Biochemist: A tryptophan stands out among the tyrosines and charged residues of this largely helical site on the Tox-MPTase3 domain-containing protein from Methylocella.

The target sequence is: MIFEQFESGDAGPTASSADHASKFPCCGQYLKYWLSPQTMKAKTPDRWKIFVKWCGNNEVWATEACAWGKGPLVQINSAKVGHAMGRTTGDDNGQVVCFIHGKVANKYEQGNGWIIWESTVLHELIHWTRWKQKLSDPTDDAGNAIEVGKAFEAEAYGADVTLQTPWRAGP

The starting minibinder, 72 residues long, is: SMADMTREELEALKAEKIARVSALFDKRYAKGIAAGMSRDESREKAWSPNDPDNREVKRLFRQLSRIDELLA

In silico complex, binder last:
């Protein structure tokens, strides 16, 4: 992960790598140390296995996604997400960015929303890993496309994680 | 003051704080598991705002962020 700077709701060209570090130090350190491949394998191995599964059973790309200084940009940028919690999309340079809504980041930085912070970032990283592998969406028994990030959340956390899930979002 | 520390001193302090974060989380996680919680329930309680250890982890993360800025 490369935790890069836009101010929440800011679409301007003045974004810098320092702004997220100054505004979201706990969010950044959570991604750097707690969601590193080494820490997830050692501390939450069941969640790591589920994450790898939804990354197309590819531990190499799952590791790349979570390695600090590697994989995609992860940006706090509410304007790019709209009313969702996160969004993974390409830029004009063919680089895929994992955008996270400022409300999600603030739930952890200012409160106890570590589950919503963790699950939203991992959800978007799954999309990035599958994009890198050119994987199509899997289908359910009825032939409907599965949203892989939500399927990961349901398996890893027992339900979809939302800002309205009181016991998972914290105060 | 961290601003007066050498790079070697800052790296040692960083390693100490990372080890402390890991120990505080392991303590809370193990306590919840021993009490019969699922892994997810135990992880949720590891970050409770009413637990002094969880406030300490966030304090350590803010300090680690500052150390990383000084080392940049």
């Amino acid at each position: 992960m490369i935790f890069e700077q836009f101010e929440s709701g800011d679409a301007g060209p003045t974004a810098s790598s320092a702004d997220h570090a100054s505004k979201f130090p706990c969010c950044g350190q959570y991604l750097k140390y707690w969601l590193s491949p080494q820490t997830m394998k050692a501390k939450t191995p069941d969640r790591w296995k589920i994450f790898v599964k939804w990354c197309g059973n590819n531990e190499v790309w799952a590791t790349e996604a979570c390695a600090w200084g590697k994989g995609p940009l992860v940006q706090i940028n509410s304007a790019k997400v709209g009313h969702a919690m996160g969004r993974t999309t390409g830029d004009d340079n063919g680089q895929v960015v994992c955008f996270i809504h400022g409300k999600v980041a603030n739930k952890y930085e200012q409160g106890n929303g570590w589950i919503i912070w963790e699950s939203t970032v991992l959800h978007e990283l799954i999309h990035w890993t599958r994009w890198k592998q050119k994987l199509s969406d899997p289908t359910d028994d009825a032939g409907n496309a599965i949203e892989v990030g939500k399927a990961f959340e349901a398996e890893a956390y027992g339900a979809d994680v939302t800002l309205q899930t009181p016991w998972r979002a914290g105060p | 003051s961290m601003a007066d520390m050498t790079r070697e001193e800052l790296e040692a302090l960083k390693a100490e704080k990372i080890a402390r974060v890991s120990a505080l989380f392991d303590k809370r996680y193990a306590k919840g598991i021993a009490a019969g919680m699922s892994r997810d329930e135990s992880r949720e309680k590891a970050w409770s705002p009413n637990d002094p250890d969880n406030r300490e982890v966030k304090r350590l993360f803010r300090q680690l962020s500052r150390i990383d800025e000084l080392l940049a």

Structural biologist: That is target Trp114. However plausible they seem, all the structures and binding effects here are computed, not measured. Each variant is compared with the parent sequence, meaning the best binder so far.

Biochemist: Judge the Trp47→Leu + Phe61→Thr variant: does binding to the target drop?

Structural biologist: Yes, predicted binding drops sharply. In the parent, binder Trp47 rests against target Tyr30 and Trp114, and binder Phe61 against target Cys26, Gln29 and Tyr30. The variant cannot be placed reliably. Removing both rings probably costs much buried surface, though their shares cannot be separated.

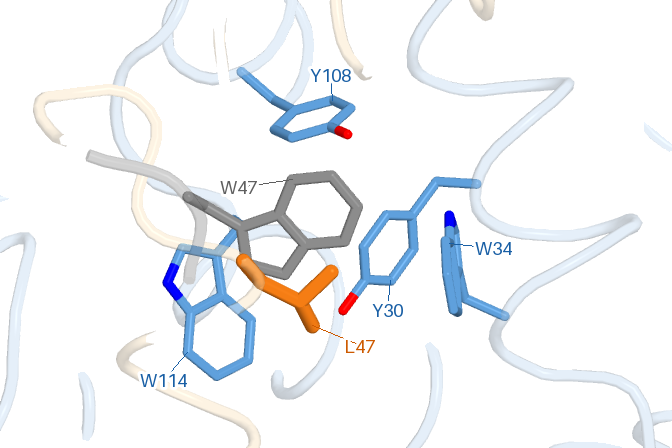
Trp47→Leu is shown near target Tyr30 and Trp114, with the old side chain gray, the new one orange and target residues blue. These views use one predicted model apiece and draw its polar contacts as dashes; the discussion ignores those that don't recur across predictions.

Biochemist: Would you expect Phe61→Met + Leu64→His to destabilise the complex?

Structural biologist: No, stability likely stays about the same, so the parent is kept. The binder shifts: Met61 retains target Gln29 but trades Cys26 and Tyr30 for Lys32 and Tyr33. His64 hydrogen-bonds to target Lys32, whereas leucine touched Gln29. Binder Trp47 loses target Trp114, so gains and losses may cancel.

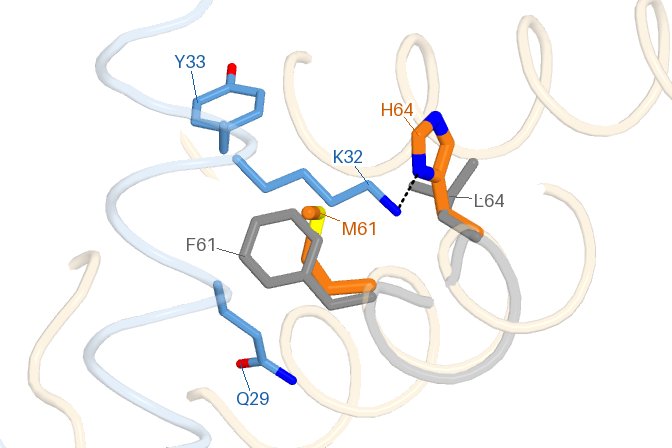
Phe61→Met + Leu64→His is shown by target Gln29, Lys32 and Tyr33, with the old binder laid onto the new pose.

Biochemist: Is Ile18→Tyr + Leu64→Ser predicted to improve on the parent sequence?

Structural biologist: No, it is a large step backward. Binder Ile18 originally meets target Tyr33, and Leu64 meets target Gln29. No dependable arrangement emerges afterward. Tyrosine may be too bulky here, while serine offers little surface for packing.

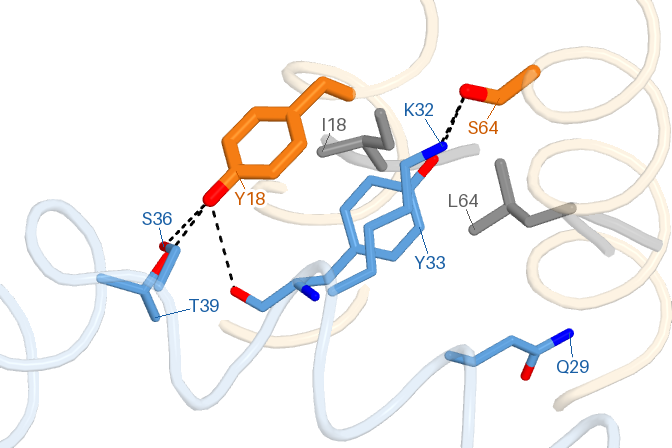
Ile18→Tyr + Leu64→Ser appears with target Gln29, Lys32 and Tyr33.

Biochemist: Judge Asp40→Arg + Asp68→Phe: does binding drop?

Structural biologist: Yes, it falls steeply in the prediction, leaving the new contacts uncertain. Binder Asp40 only grazes target Ala156 and Tyr157, but Asp68 hydrogen-bonds to target Gln29 and forms a salt bridge with Lys32. Phenylalanine can do neither, making it the likelier cause.

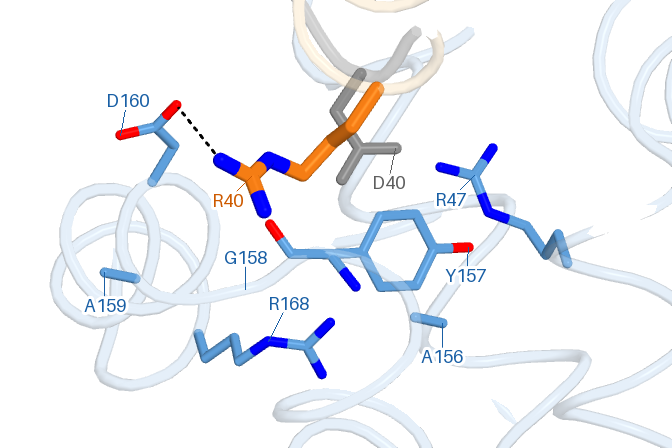
Asp40→Arg appears with target Arg47, Ala156 and Tyr157.

Biochemist: Would you expect Ser22→Asp + Phe61→Asn to destabilise the complex?

Structural biologist: Yes, it is likely much less stable, with no trustworthy placement. The parent's Ser22 hydrogen-bonds to target Lys43, which aspartate could in principle also do. I suspect small, polar asparagine more, since it cannot cover target Cys26 and Tyr30 as the ring does.

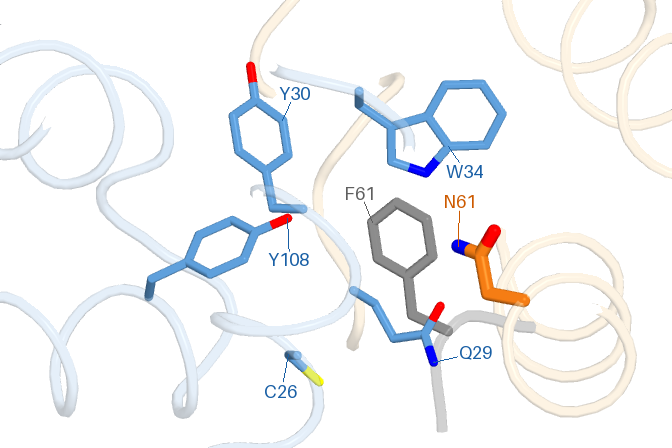
Phe61→Asn is drawn beside target Cys26, Gln29 and Tyr30.

Biochemist: Is Asp26→Ala + Arg43→Glu predicted to be an improvement?

Structural biologist: No, a major setback. The parent has salt bridges from Asp26 to target Lys43 and from Arg43 to target Glu118. The variant's geometry is unresolved, but erasing one charge and reversing the other would plausibly break both pairings.

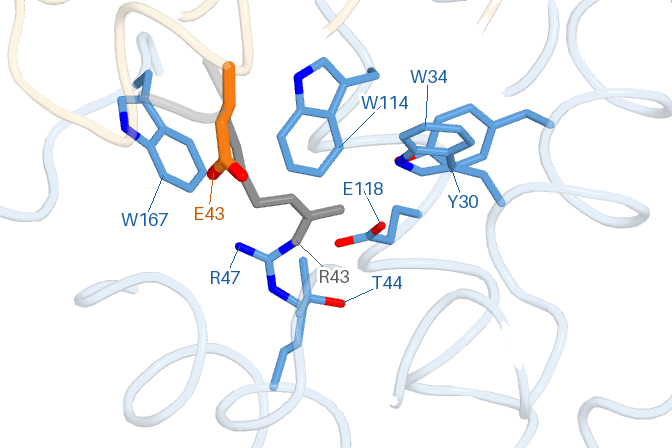
Arg43→Glu is drawn with target Thr44, Arg47, Trp114 and Glu118.

Biochemist: Judge the Ile18→Val + Asp40→Trp variant: does binding drop?

Structural biologist: No, predicted binding holds roughly steady, and the parent stays. Binder Val18 still meets target Tyr33. Trp40 reaches further than aspartate, lying against target Thr44, Arg47, Ala156 and Tyr157 and hydrogen-bonding to the Ala156 backbone. However, the binder shifts and its Ser22 loses target Lys43, perhaps offsetting that gain.

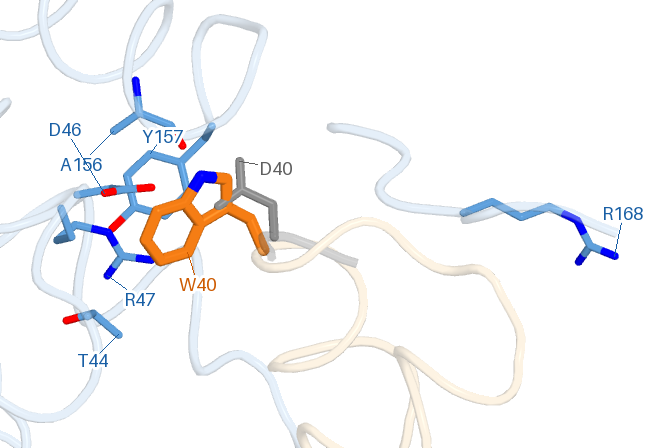
Asp40→Trp is shown among target Thr44, Arg47, Ala156 and Tyr157.

Biochemist: Would you expect Ile18→Arg + Leu64→Thr to destabilise the complex?

Structural biologist: Yes, likely by a wide margin, and no clear binding mode remains. The binder's hydrophobic side chains facing target Tyr33 and Gln29 become, respectively, long and charged, and short and polar. Either could spoil the fit along that target helix.

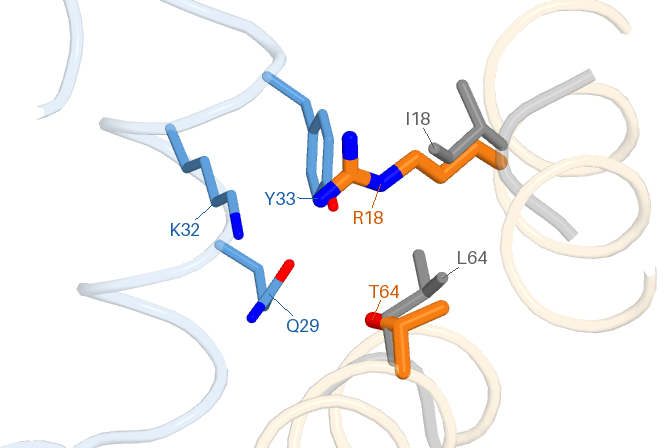
Arg18 and Thr64 replace Ile18 and Leu64 near target Gln29, Lys32 and Tyr33, with the variant laid onto the parent's pose.

Biochemist: Is Pro49→Val + Arg62→Asp predicted to improve on the parent sequence?

Structural biologist: No, it ranks far lower, without a credible docking. The parent's loop residue Pro49 touches target Asn112, and its Arg62 lies against target Cys26. Valine may loosen the loop, and aspartate lacks arginine's reach.

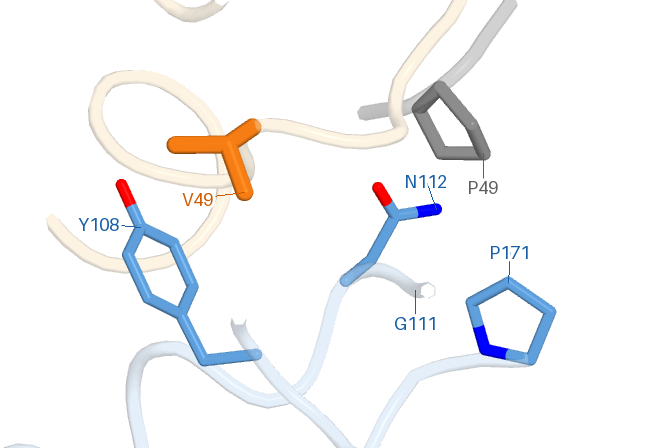
Pro49→Val appears near target Gly111 and Asn112, with the variant laid onto the parent's pose.

Biochemist: Judge Arg39→Gln + Trp47→Phe: does binding drop?

Structural biologist: Yes, computed binding drops greatly, and the interface is undefined. Glutamine cannot keep binder Arg39's salt bridge to target Asp46. Phenylalanine is aromatic, but may be too small to span target Tyr30 and Trp114 as tryptophan does.

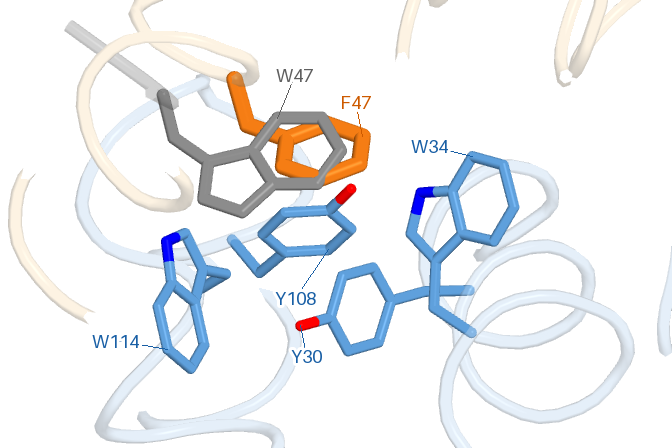
Trp47→Phe is drawn with target Tyr30, Trp34 and Trp114.

Biochemist: Would you expect Arg62→Phe + Ser65→Met to destabilise the complex?

Structural biologist: Yes, it is likely destabilised severely. On the binder's third helix, Arg62 meets target Cys26, while Ser65 nestles against target Pro25 and Gln29. A rigid ring and a longer side chain might crowd this spot, though there is no reliable structure to show it.

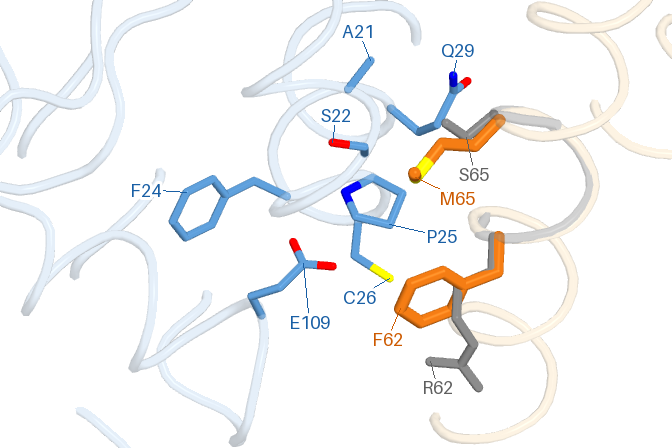
Arg62→Phe + Ser65→Met appears by target Pro25, Cys26 and Gln29, with the variant laid onto the parent's pose.

Biochemist: Is Asp40→Gln + Lys45→Tyr predicted to be an improvement?

Structural biologist: Yes, a large one, and it becomes the parent sequence. Binder Gln40, like the aspartate, only brushes the target around Ala156, and position 45 makes no lasting contact before or after. The binder shifts: its Lys14 settles against target Tyr33, and its Arg43 takes over from Arg39 in the salt bridge to target Asp46. Removing a negative charge near Asp46 may help, but the contacts do not explain so large a gain.

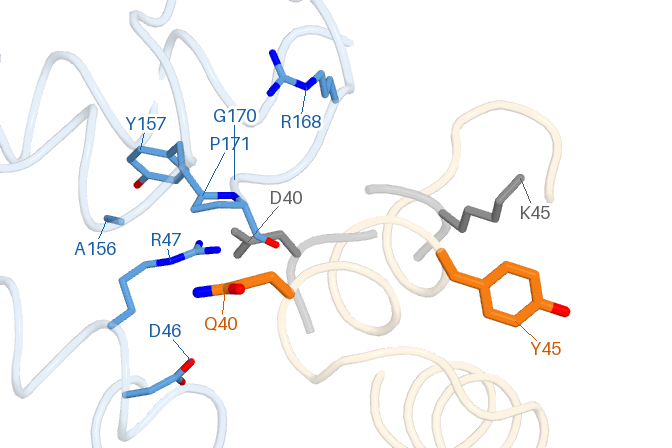
Asp40→Gln + Lys45→Tyr is shown with target Asp46, Ala156 and Pro171.

Biochemist: Judge the Arg62→Ser + Leu64→Ala variant: does binding drop?

Structural biologist: Yes, it is predicted to drop. These binder positions give up packing against target Cys26 and Gln29. In a shifted pose, Ser62 makes a backbone hydrogen bond to target Gln29, and Ala64 makes one to target Tyr33, which it also touches. Binder Lys14 loses that tyrosine, and the new contacts apparently fail to compensate.

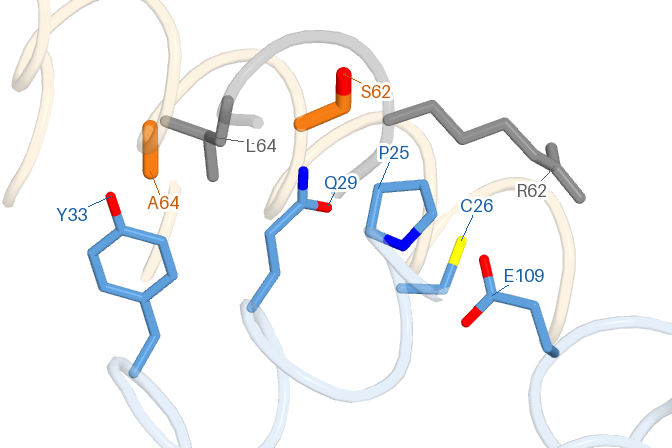
Arg62→Ser + Leu64→Ala is drawn with target Cys26, Gln29 and Tyr33.

Biochemist: Would you expect Ile18→Tyr + Asp68→Val to destabilise the complex?

Structural biologist: Yes, a heavy loss is likely, with no settled orientation. Tyrosine may crowd target Tyr33 where isoleucine fits, and valine cannot reproduce binder Asp68's polar links to target Gln29 and Lys32. Both ideas agree with earlier variants, but neither substitution is tested alone.

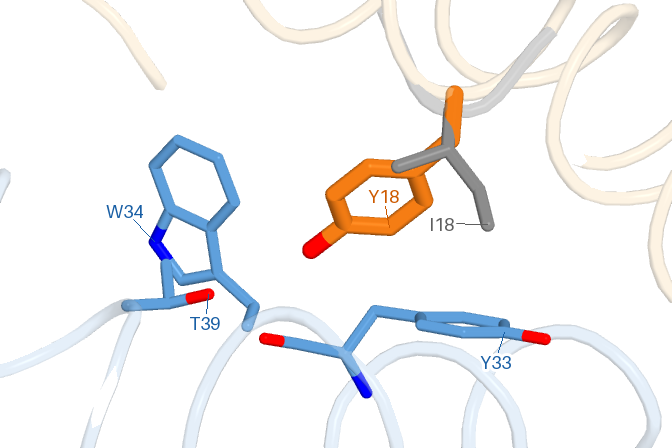
Ile18→Tyr appears near target Tyr33 and Trp34, with the variant laid onto the parent's pose.

Biochemist: Is Phe25→Tyr + Glu44→Ile predicted to improve on the parent sequence?

Structural biologist: Yes, an improvement, and both substitutions carry forward. Binder Tyr25 keeps phenylalanine's contacts with target Trp34 and Lys43. Where Glu44 merely skims target Trp114, Trp167 and Arg168, Ile44 sits against target Trp114 and Tyr157. Binder Arg43 also gains a hydrogen bond to the target's Ala156 backbone. A hydrophobic side chain probably suits those rings better, although Tyr25 may contribute.

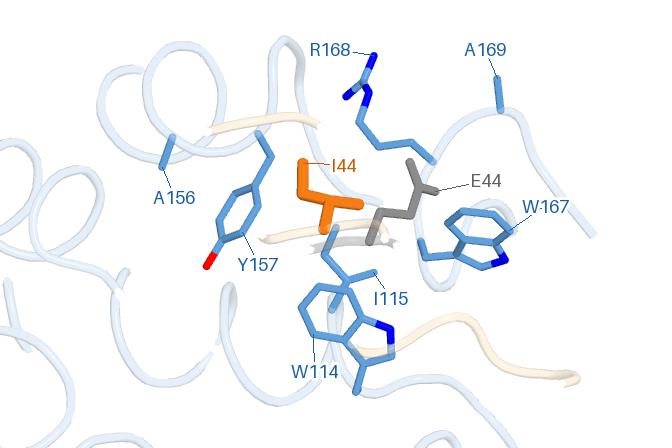
Glu44→Ile is shown among target Trp114, Tyr157 and Trp167.

Biochemist: Judge Arg39→Glu + Phe61→Ile: does binding drop?

Structural biologist: Yes, modelled binding plunges, and the binder finds no convincing position. Its Arg39 lightly touches target Asp46, which glutamate could repel. Branched isoleucine, although hydrophobic, may not follow the surface of target Cys26, Gln29 and Tyr30 as the flat ring does.

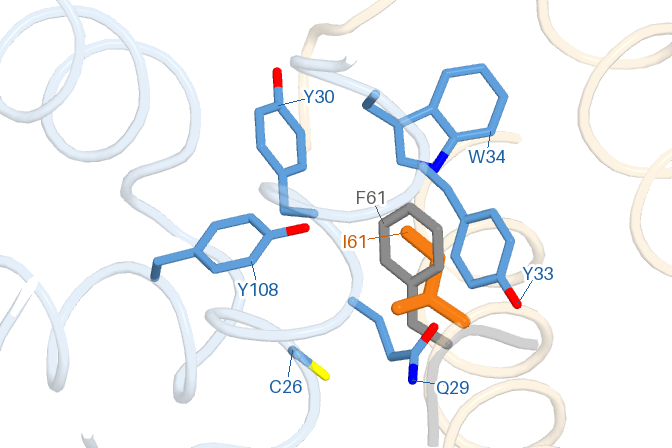
Phe61→Ile appears beside target Cys26, Gln29 and Tyr30.

Biochemist: Would you expect Asp26→Thr + Gln40→Arg to destabilise the complex?

Structural biologist: No, stability likely changes little, and the parent is retained. Binder Thr26 holds target Lys43 by a hydrogen bond instead of a salt bridge. Arg40 turns glutamine's glancing contacts into packing against target Ala156, Tyr157 and Gly158, and hydrogen-bonds to the Glu155 backbone. These changes may balance.

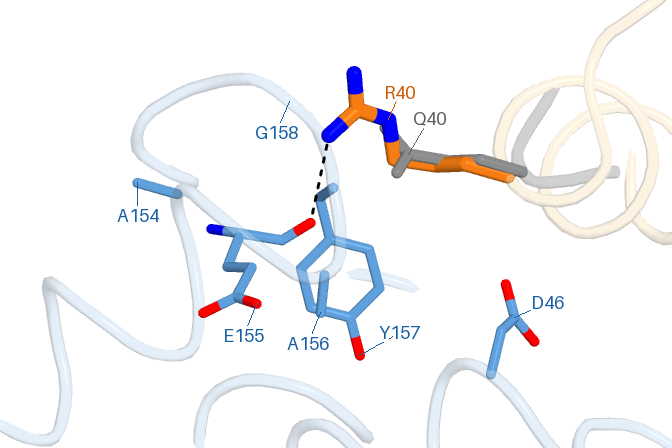
Gln40→Arg is drawn with target Glu155, Ala156, Tyr157 and Gly158.

Biochemist: Which design comes out best overall?

Structural biologist: The one carrying Phe25→Tyr + Asp40→Gln + Glu44→Ile + Lys45→Tyr. It is predicted to bind far better than the start, with a confidently modelled interface.

Its sequence is: SMADMTREELEALKAEKIARVSALYDKRYAKGIAAGMSRQESRIYAWSPNDPDNREVKRLFRQLSRIDELLA

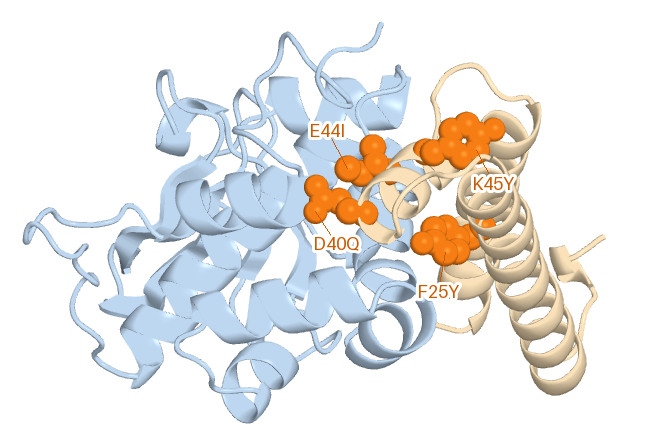
The whole final complex shows the target in pale blue and the binder in pale orange, with side chains that differ from the start as orange spheres.

Biochemist: So what does this target want from a binder?

Structural biologist: The predictions favor a hydrophobic, largely aromatic centre: binder Trp47 against target Tyr30, Trp34 and Trp114, Phe61 against target Cys26, Gln29 and Tyr30, Tyr25 against target Trp34, and Ile44 against target Trp114 and Tyr157. Binder position 18 suits a compact aliphatic side chain beside target Tyr33.

Around that centre they favor matched polar groups: binder Asp26 with target Lys43, Arg43 with target Asp46, and Asp68 with target Gln29 and Lys32. Binder Lys58, never varied, hydrogen-bonds to the target backbone around Tyr108. Binder position 40 is permissive, with glutamine, tryptophan and arginine all appearing in variants that hold or gain ground.

Because the substitutions come in pairs, the cautions are inferences. On the binder, the predictions argue against shrinking Trp47, putting short polar or branched residues at 61, enlarging 18, reversing the charge at 43, making 68 hydrophobic, or replacing Arg62 and Leu64 with small side chains.